# Designing a minibinder against ribosomal protein uL10

The target is the large ribosomal subunit protein uL10 from a Deltaproteobacteria bacterium. The binding site comprises a leucine-rich helix near the C-terminus and neighboring segments that carry both charged and nonpolar side chains.

Target sequence: MLRKQKEKIVNELHEQIKGSRLIIFTTYTGLNVENMTNLRSSLREAESGFRVVKNTLMKKAAQETDLEHLEEKYFEGPSAILFTSEDPIKPCKVLQEFIKENKQVEIKGGILDGKVLSIDKIKELASLPSREVLLVRLLFLLQASKQGLVNVLMGVPQRLVMVLEAIKKKKES

The starting binder has 71 residues in three helices: SEAEIEALIDELAELIIKLLQIEDKESEAYKRQYRKVRRAARRLLRAMERAGPKNPRYKAIAAVIRMLLIQ

Folding the sequences together gives this model.
């Protein structure tokens, strides 16, 4: 056993924990190389990563971080982490879609911005609408008090109407 | 105040309209405009929280803003 390799891994994990906004603990038992590669590729598109971890090394790396006081159950059995530094919603959606096809993967829990997340809360995050859907919904609500939709359309440039129609059409397909 | 909230609503709507007109969502212009939208959304949310959530329209706006700001 190479002590120097263990120390290097602990330092890498520690820096990943400190740089992450969201960390989700999962199992990985039964995943083949192809499944793992597909998950990592999908998460990379969501500016996120997925990493199999040794529990003893992960415990050491968690010291002096937001993970320091996590329950022992997060560090028991085969463990992997999903981590991201920015948008927490996209990687949650990717993970939930992946689990639908790979039911052997189970979520243990997670942490977002220093707050512990239950499995149910992680599922809630995955169900949030996309940024573009939220922007359109918000715009509609902001302008609803201006005497209905007709007044909004008459006061809005033709290009904006076409953009809203394109967004609507894209959602339906 | 309600007048303050309505002014912030108008400001945020204008910023979102400008954002939606930017076709390249990966451009620096889009990212800069999105940051303006986020700042205006936070101001509106704070103003609505100070006024209290009696108005159903304001509650709906606040809920959508909270979802947007998570992202």

All structures and binding effects described here are computed, and none has been measured. Each mutant is made from, and compared with, the parent sequence, meaning the best design up to that point. Changes are always to the binder.

1. The model estimates that E6->Y with I70->D diminishes binding. Binder I70 rests against target I89 and makes a backbone hydrogen bond to target R21, whereas D70 only grazes R21. Position 6 is marginal with either residue, and binder R57 loses its hydrogen bonds to the target. Placing a carboxylate beside a nonpolar surface is a plausible cost, although the two changes are not tested separately.

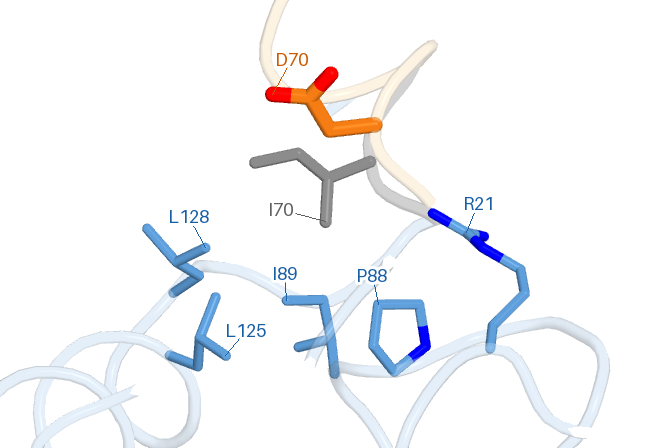
I70->D is shown near target R21, I89, L125 and L128, with the old side chain gray, the new one orange and target residues blue. Here and below, any dashes link polar atoms that lie close in one sampled model; the text follows the consensus of the predictions, so the two can differ.

2. With I9->L, R57->Q and V64->I, the mutant likely ranks alongside the parent sequence as a binder. The larger I64 keeps valine's contacts with target L138 and L141 and also reaches L134 and R137. However, binder L9 loosens against target L142, Q57 lacks arginine's hydrogen bonds, and binder A60 stops packing against target L141. Gains and losses may cancel, and the parent sequence stays.

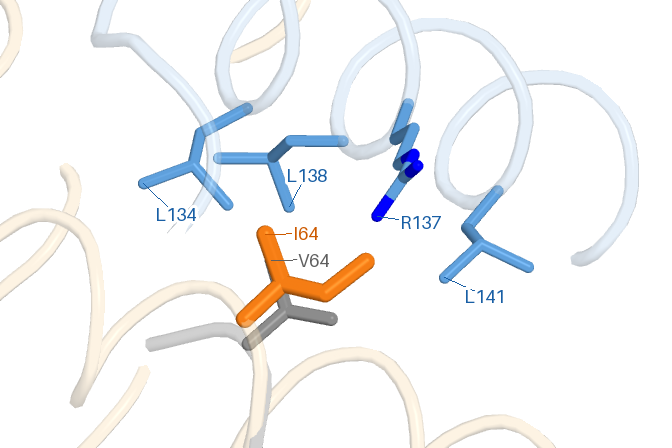
V64->I is shown with target L134, R137, L138 and L141.

3. With Q71->H in place, predicted binding rises. The binder's terminal glutamine lies against target I89 and R131 and hydrogen-bonds to the backbone of P129 and R131. Histidine gives up the R131 hydrogen bond, keeps the rest, and adds packing against target D87 and S130 and a hydrogen bond to D87. Its ring probably suits this mixed surface by offering both a flat face and polar nitrogens. H71 is carried forward.

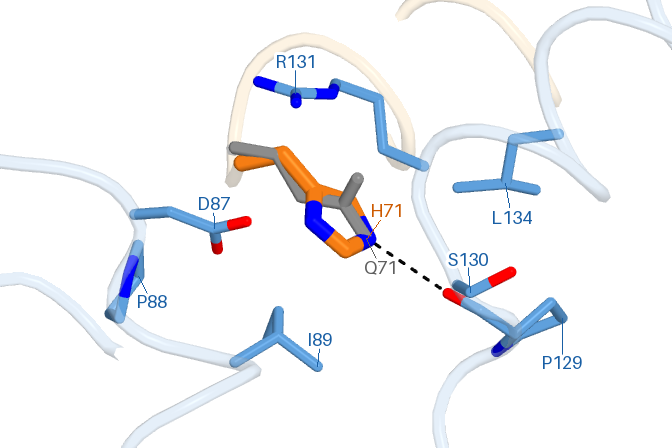
Q71->H is shown with target D87, I89, P129, S130 and R131.

4. For I9->K with Y34->W, the computed verdict on binding is favorable. Both positions keep their partners, target L142 for position 9 and target R131 for position 34, so the contacts alone do not explain the gain. Tryptophan may offer the arginine a broader aromatic face, while lysine can meet leucine with its hydrocarbon stem. Both changes join the parent sequence, and neither can be credited alone.

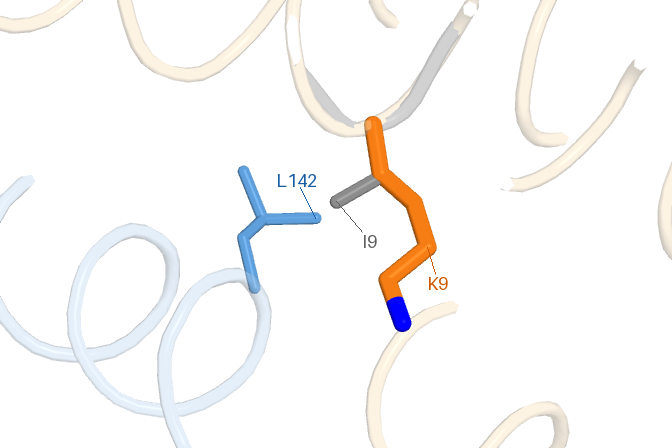
I9->K is shown beside target L142, with the old binder laid onto the new pose.

5. When L44->A is modeled, the complex is essentially unaffected. Binder L44, in helix 2, only brushes target L142, and alanine makes no lasting target contact. The leucine apparently contributes little to the interface. The change is not kept.

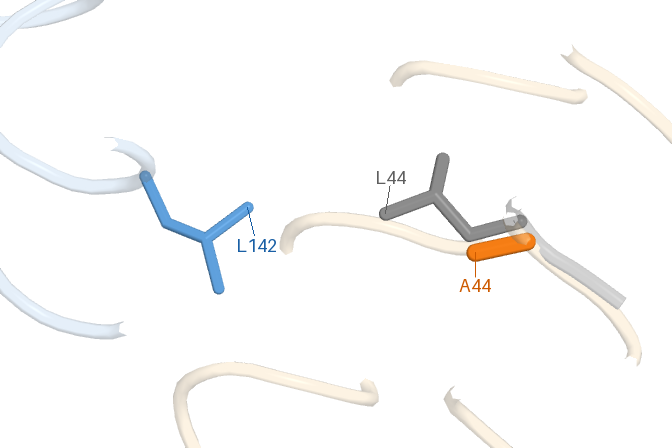
L44->A is shown with target L142.

6. As a result of L12->V, M67->Q and I70->M, predicted affinity is neither gained nor lost. Binder V12 still meets target L142, and Q67 lies against target L128 and L134 as methionine does. M70 loses target I89 but retains the parent's contacts with target L125 and L128 and the backbone hydrogen bond to R21. Largely preserved packing may explain the tolerance. The parent sequence stands.

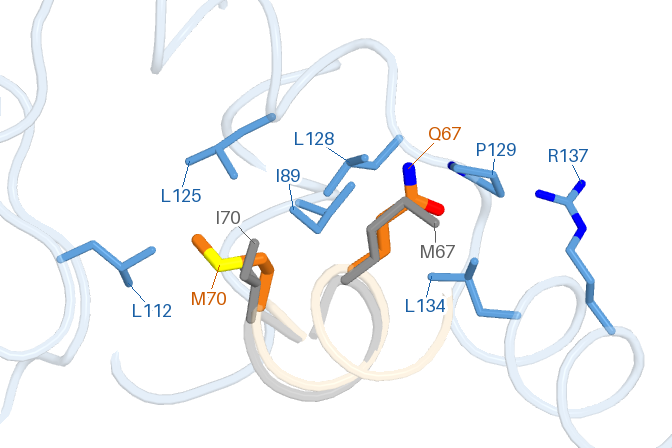
I70->M and M67->Q are shown with target I89, L125, L128 and L134.

7. The model estimates that Q21->K leaves binding about the same. Binder Q21 skims target G155, and lysine finds no steady partner. This position seems too peripheral for the added charge to matter, and glutamine stays.

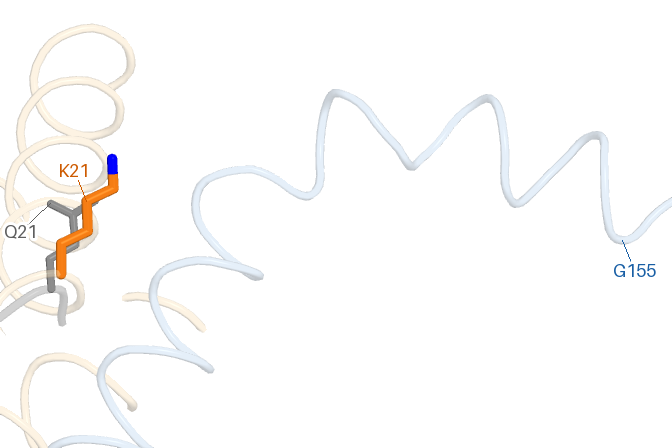
Binder Q21->K is shown with target G155.

8. With R57->H, I61->T and L69->F, the mutant is expected to rank below the parent sequence. Binder I61 sits against target L141 and L142, but the smaller, polar threonine makes only glancing contacts. R57, already marginal in this parent, loses contact as histidine, and position 69 grazes target R21 either way. Lost hydrophobic packing at position 61 is the likeliest cause, though it is not isolated. The changes are discarded.

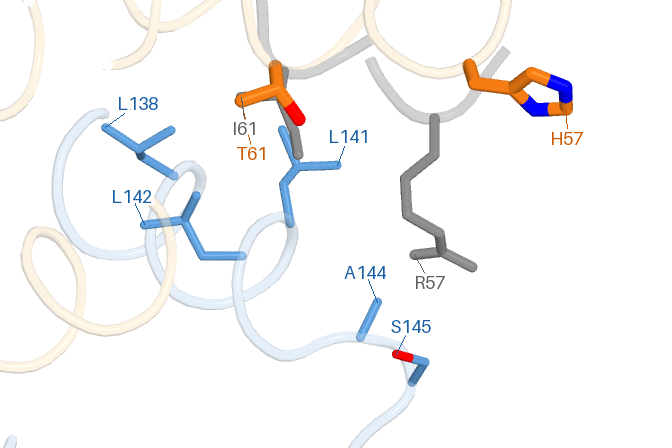
I61->T and R57->H are shown with target L138, L141, L142, A144 and S145.

9. With R57->N in place, computed binding stays level. Binder R57 only brushes target L141 and A144, and asparagine has no persistent contact. The hydrogen bonds that arginine makes in the starting design are already absent, so there is probably little to lose. R57 remains.

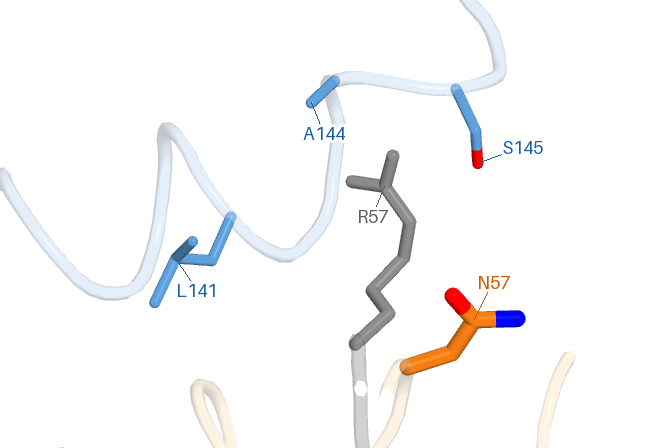
R57->N is shown with target L141, A144 and S145.

10. For I65->F, the predicted verdict on binding is strongly unfavorable. Binder I65 packs against target L138, whereas phenylalanine holds no steady target contact. New packing by binder V64 and L68 against target L134, and by L68 against R131, does not compensate. Since both side chains are hydrophobic, shape is the probable problem: the bulky ring may not fit where isoleucine does. I65 is retained.

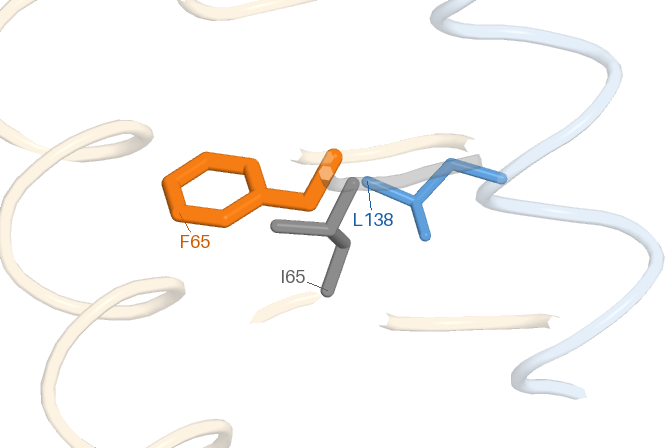
I65->F is shown with target L138.

11. When Y30->Q and I70->V are modeled, the complex is about as stable as before. Binder Y30 lightly touches target R131, E132 and L135, while Q30 hydrogen-bonds to R131. V70 loses target L125 but keeps I89, L128 and the backbone hydrogen bond to R21. Position 70 thus appears to accept nonpolar side chains of different shapes. Neither change is adopted.

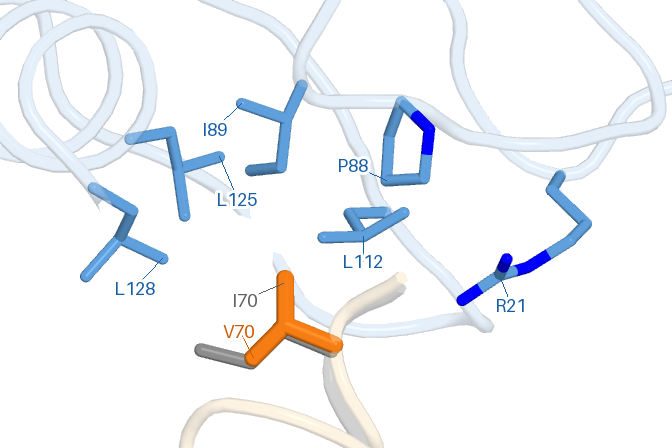
I70->V is shown with target R21, I89, L125 and L128.

12. Following I16->V, I17->K and A60->M, expected affinity shows neither gain nor loss. The shorter V16 keeps target L135 but releases L138 and L139. K17 preserves isoleucine's contact with target L139, and M60 turns a light touch on target L141 into packing. Binder L12 also reaches target L138, perhaps helping to offset the loss. The parent sequence is unchanged.

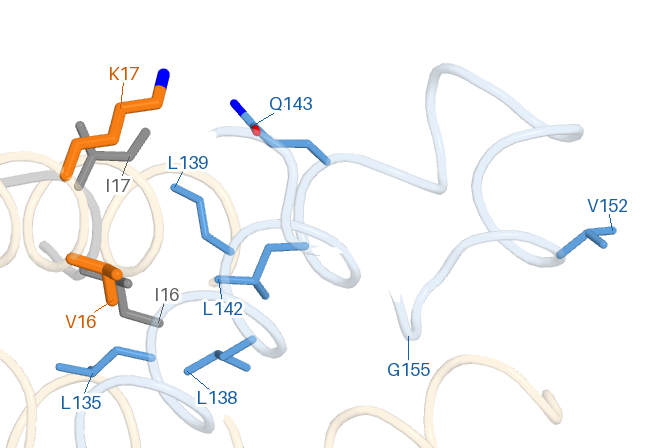
I16->V and I17->K are shown with target L135, L138, L139 and L142.

13. The model estimates that L20->H with E26->D does not appreciably alter binding. Histidine loses leucine's packing against target L135, and D26, like glutamate, leaves a negative charge near target E47. The lost contact may be dispensable, or balanced by new ones such as a hydrogen bond from binder K9 to target S145. Neither change is kept.

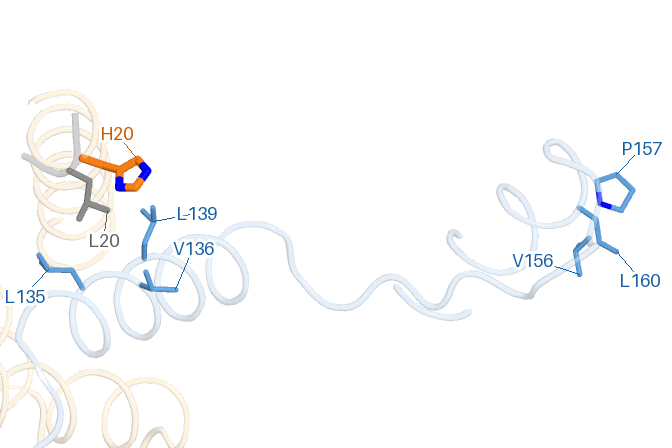
L20->H is shown with target L135, V136 and L139.

14. With I16->T and I17->V, the mutant is predicted to rank level with the parent sequence. T16 keeps target L135 and L139 but loses L138, which binder L12 picks up. V17 still meets target L139. Helix 1 seems to tolerate smaller side chains here, possibly because neighbors share the packing. The parent sequence stays.

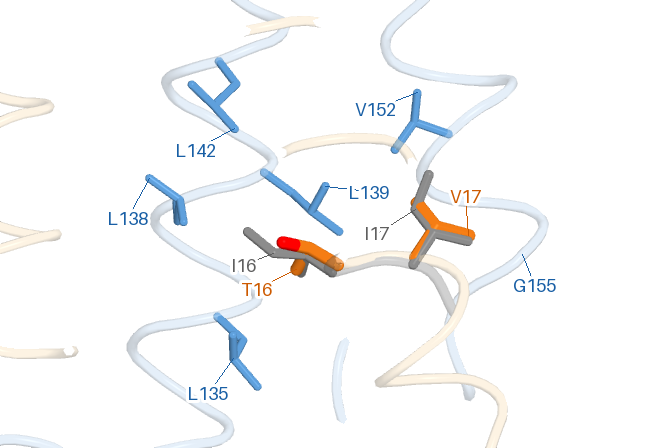
I16->T and I17->V are shown with target L135, L138, L139 and L142.

15. With L12->V, K25->P and E26->K in place, modeled binding rises. In the binder's loop, E26 lies near the like-charged target E47, whereas K26 packs against E47 and hydrogen-bonds to the backbone of target E45. P25 gives up most of lysine's contact with target E132 but removes a positive charge near target R159. V12 keeps target L142, while binder Y30 gains a hydrogen bond to target E132 and binder K31 packs against target E86. Relief of charge repulsion is a reasonable explanation, though no change is tested alone. All three are kept.

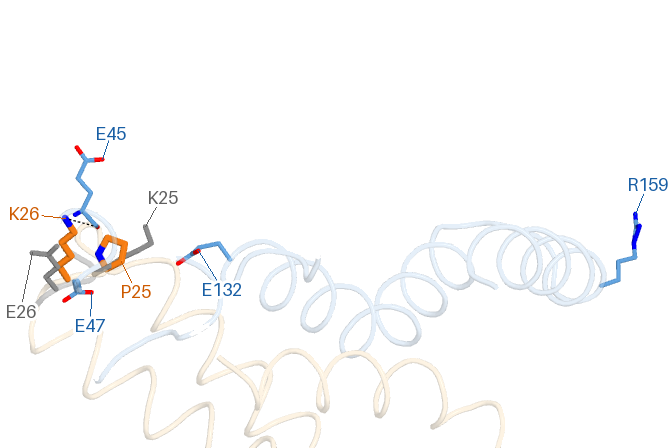
E26->K and K25->P are shown with target E45, E47, E132 and R159.

The best design combines I9->K, L12->V, K25->P, E26->K, Y34->W and Q71->H. It is predicted to bind far better than the starting design, and its interface is modeled with confidence.

Final sequence: SEAEIEALKDEVAELIIKLLQIEDPKSEAYKRQWRKVRRAARRLLRAMERAGPKNPRYKAIAAVIRMLLIH

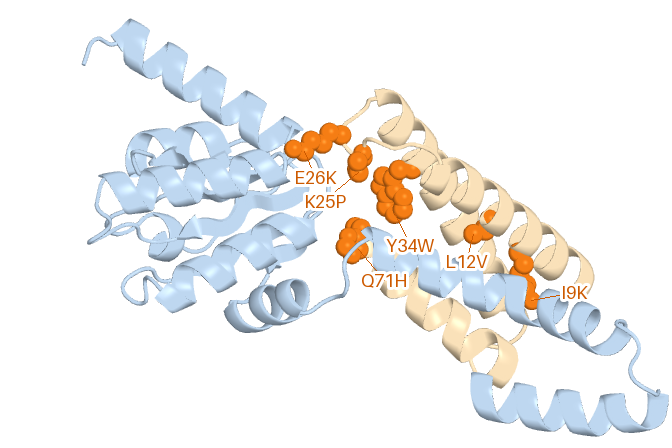
The whole final complex is shown with the target pale blue, the binder pale orange and side chains that differ from the start as orange spheres.

The predictions favor a binder that covers the target's leucines, from L134 to L142, with a largely nonpolar face. Binder positions 12, 13, 16, 17, 19 and 20 in helix 1 and 60, 61, 64, 65, 67 and 68 in helix 3 supply it. Helix 1 tolerates several substitutions, whereas helix 3 favors isoleucine at 65 and probably at 61. At the binder's C-terminus, the models favor a nonpolar residue at 70 and histidine at 71, which both packs and hydrogen-bonds. K9 and W34 are favored as a pair.

Near the target's acidic E45, E47 and E86, the best model places lysines at binder positions 26 and 31, with proline at 25. It also retains a salt bridge from binder D10 to target K146. The clearest thing to avoid is phenylalanine at 65. Mutants with combined changes also argue, less directly, against a small polar residue at 61 and negative charge at 26 or 70.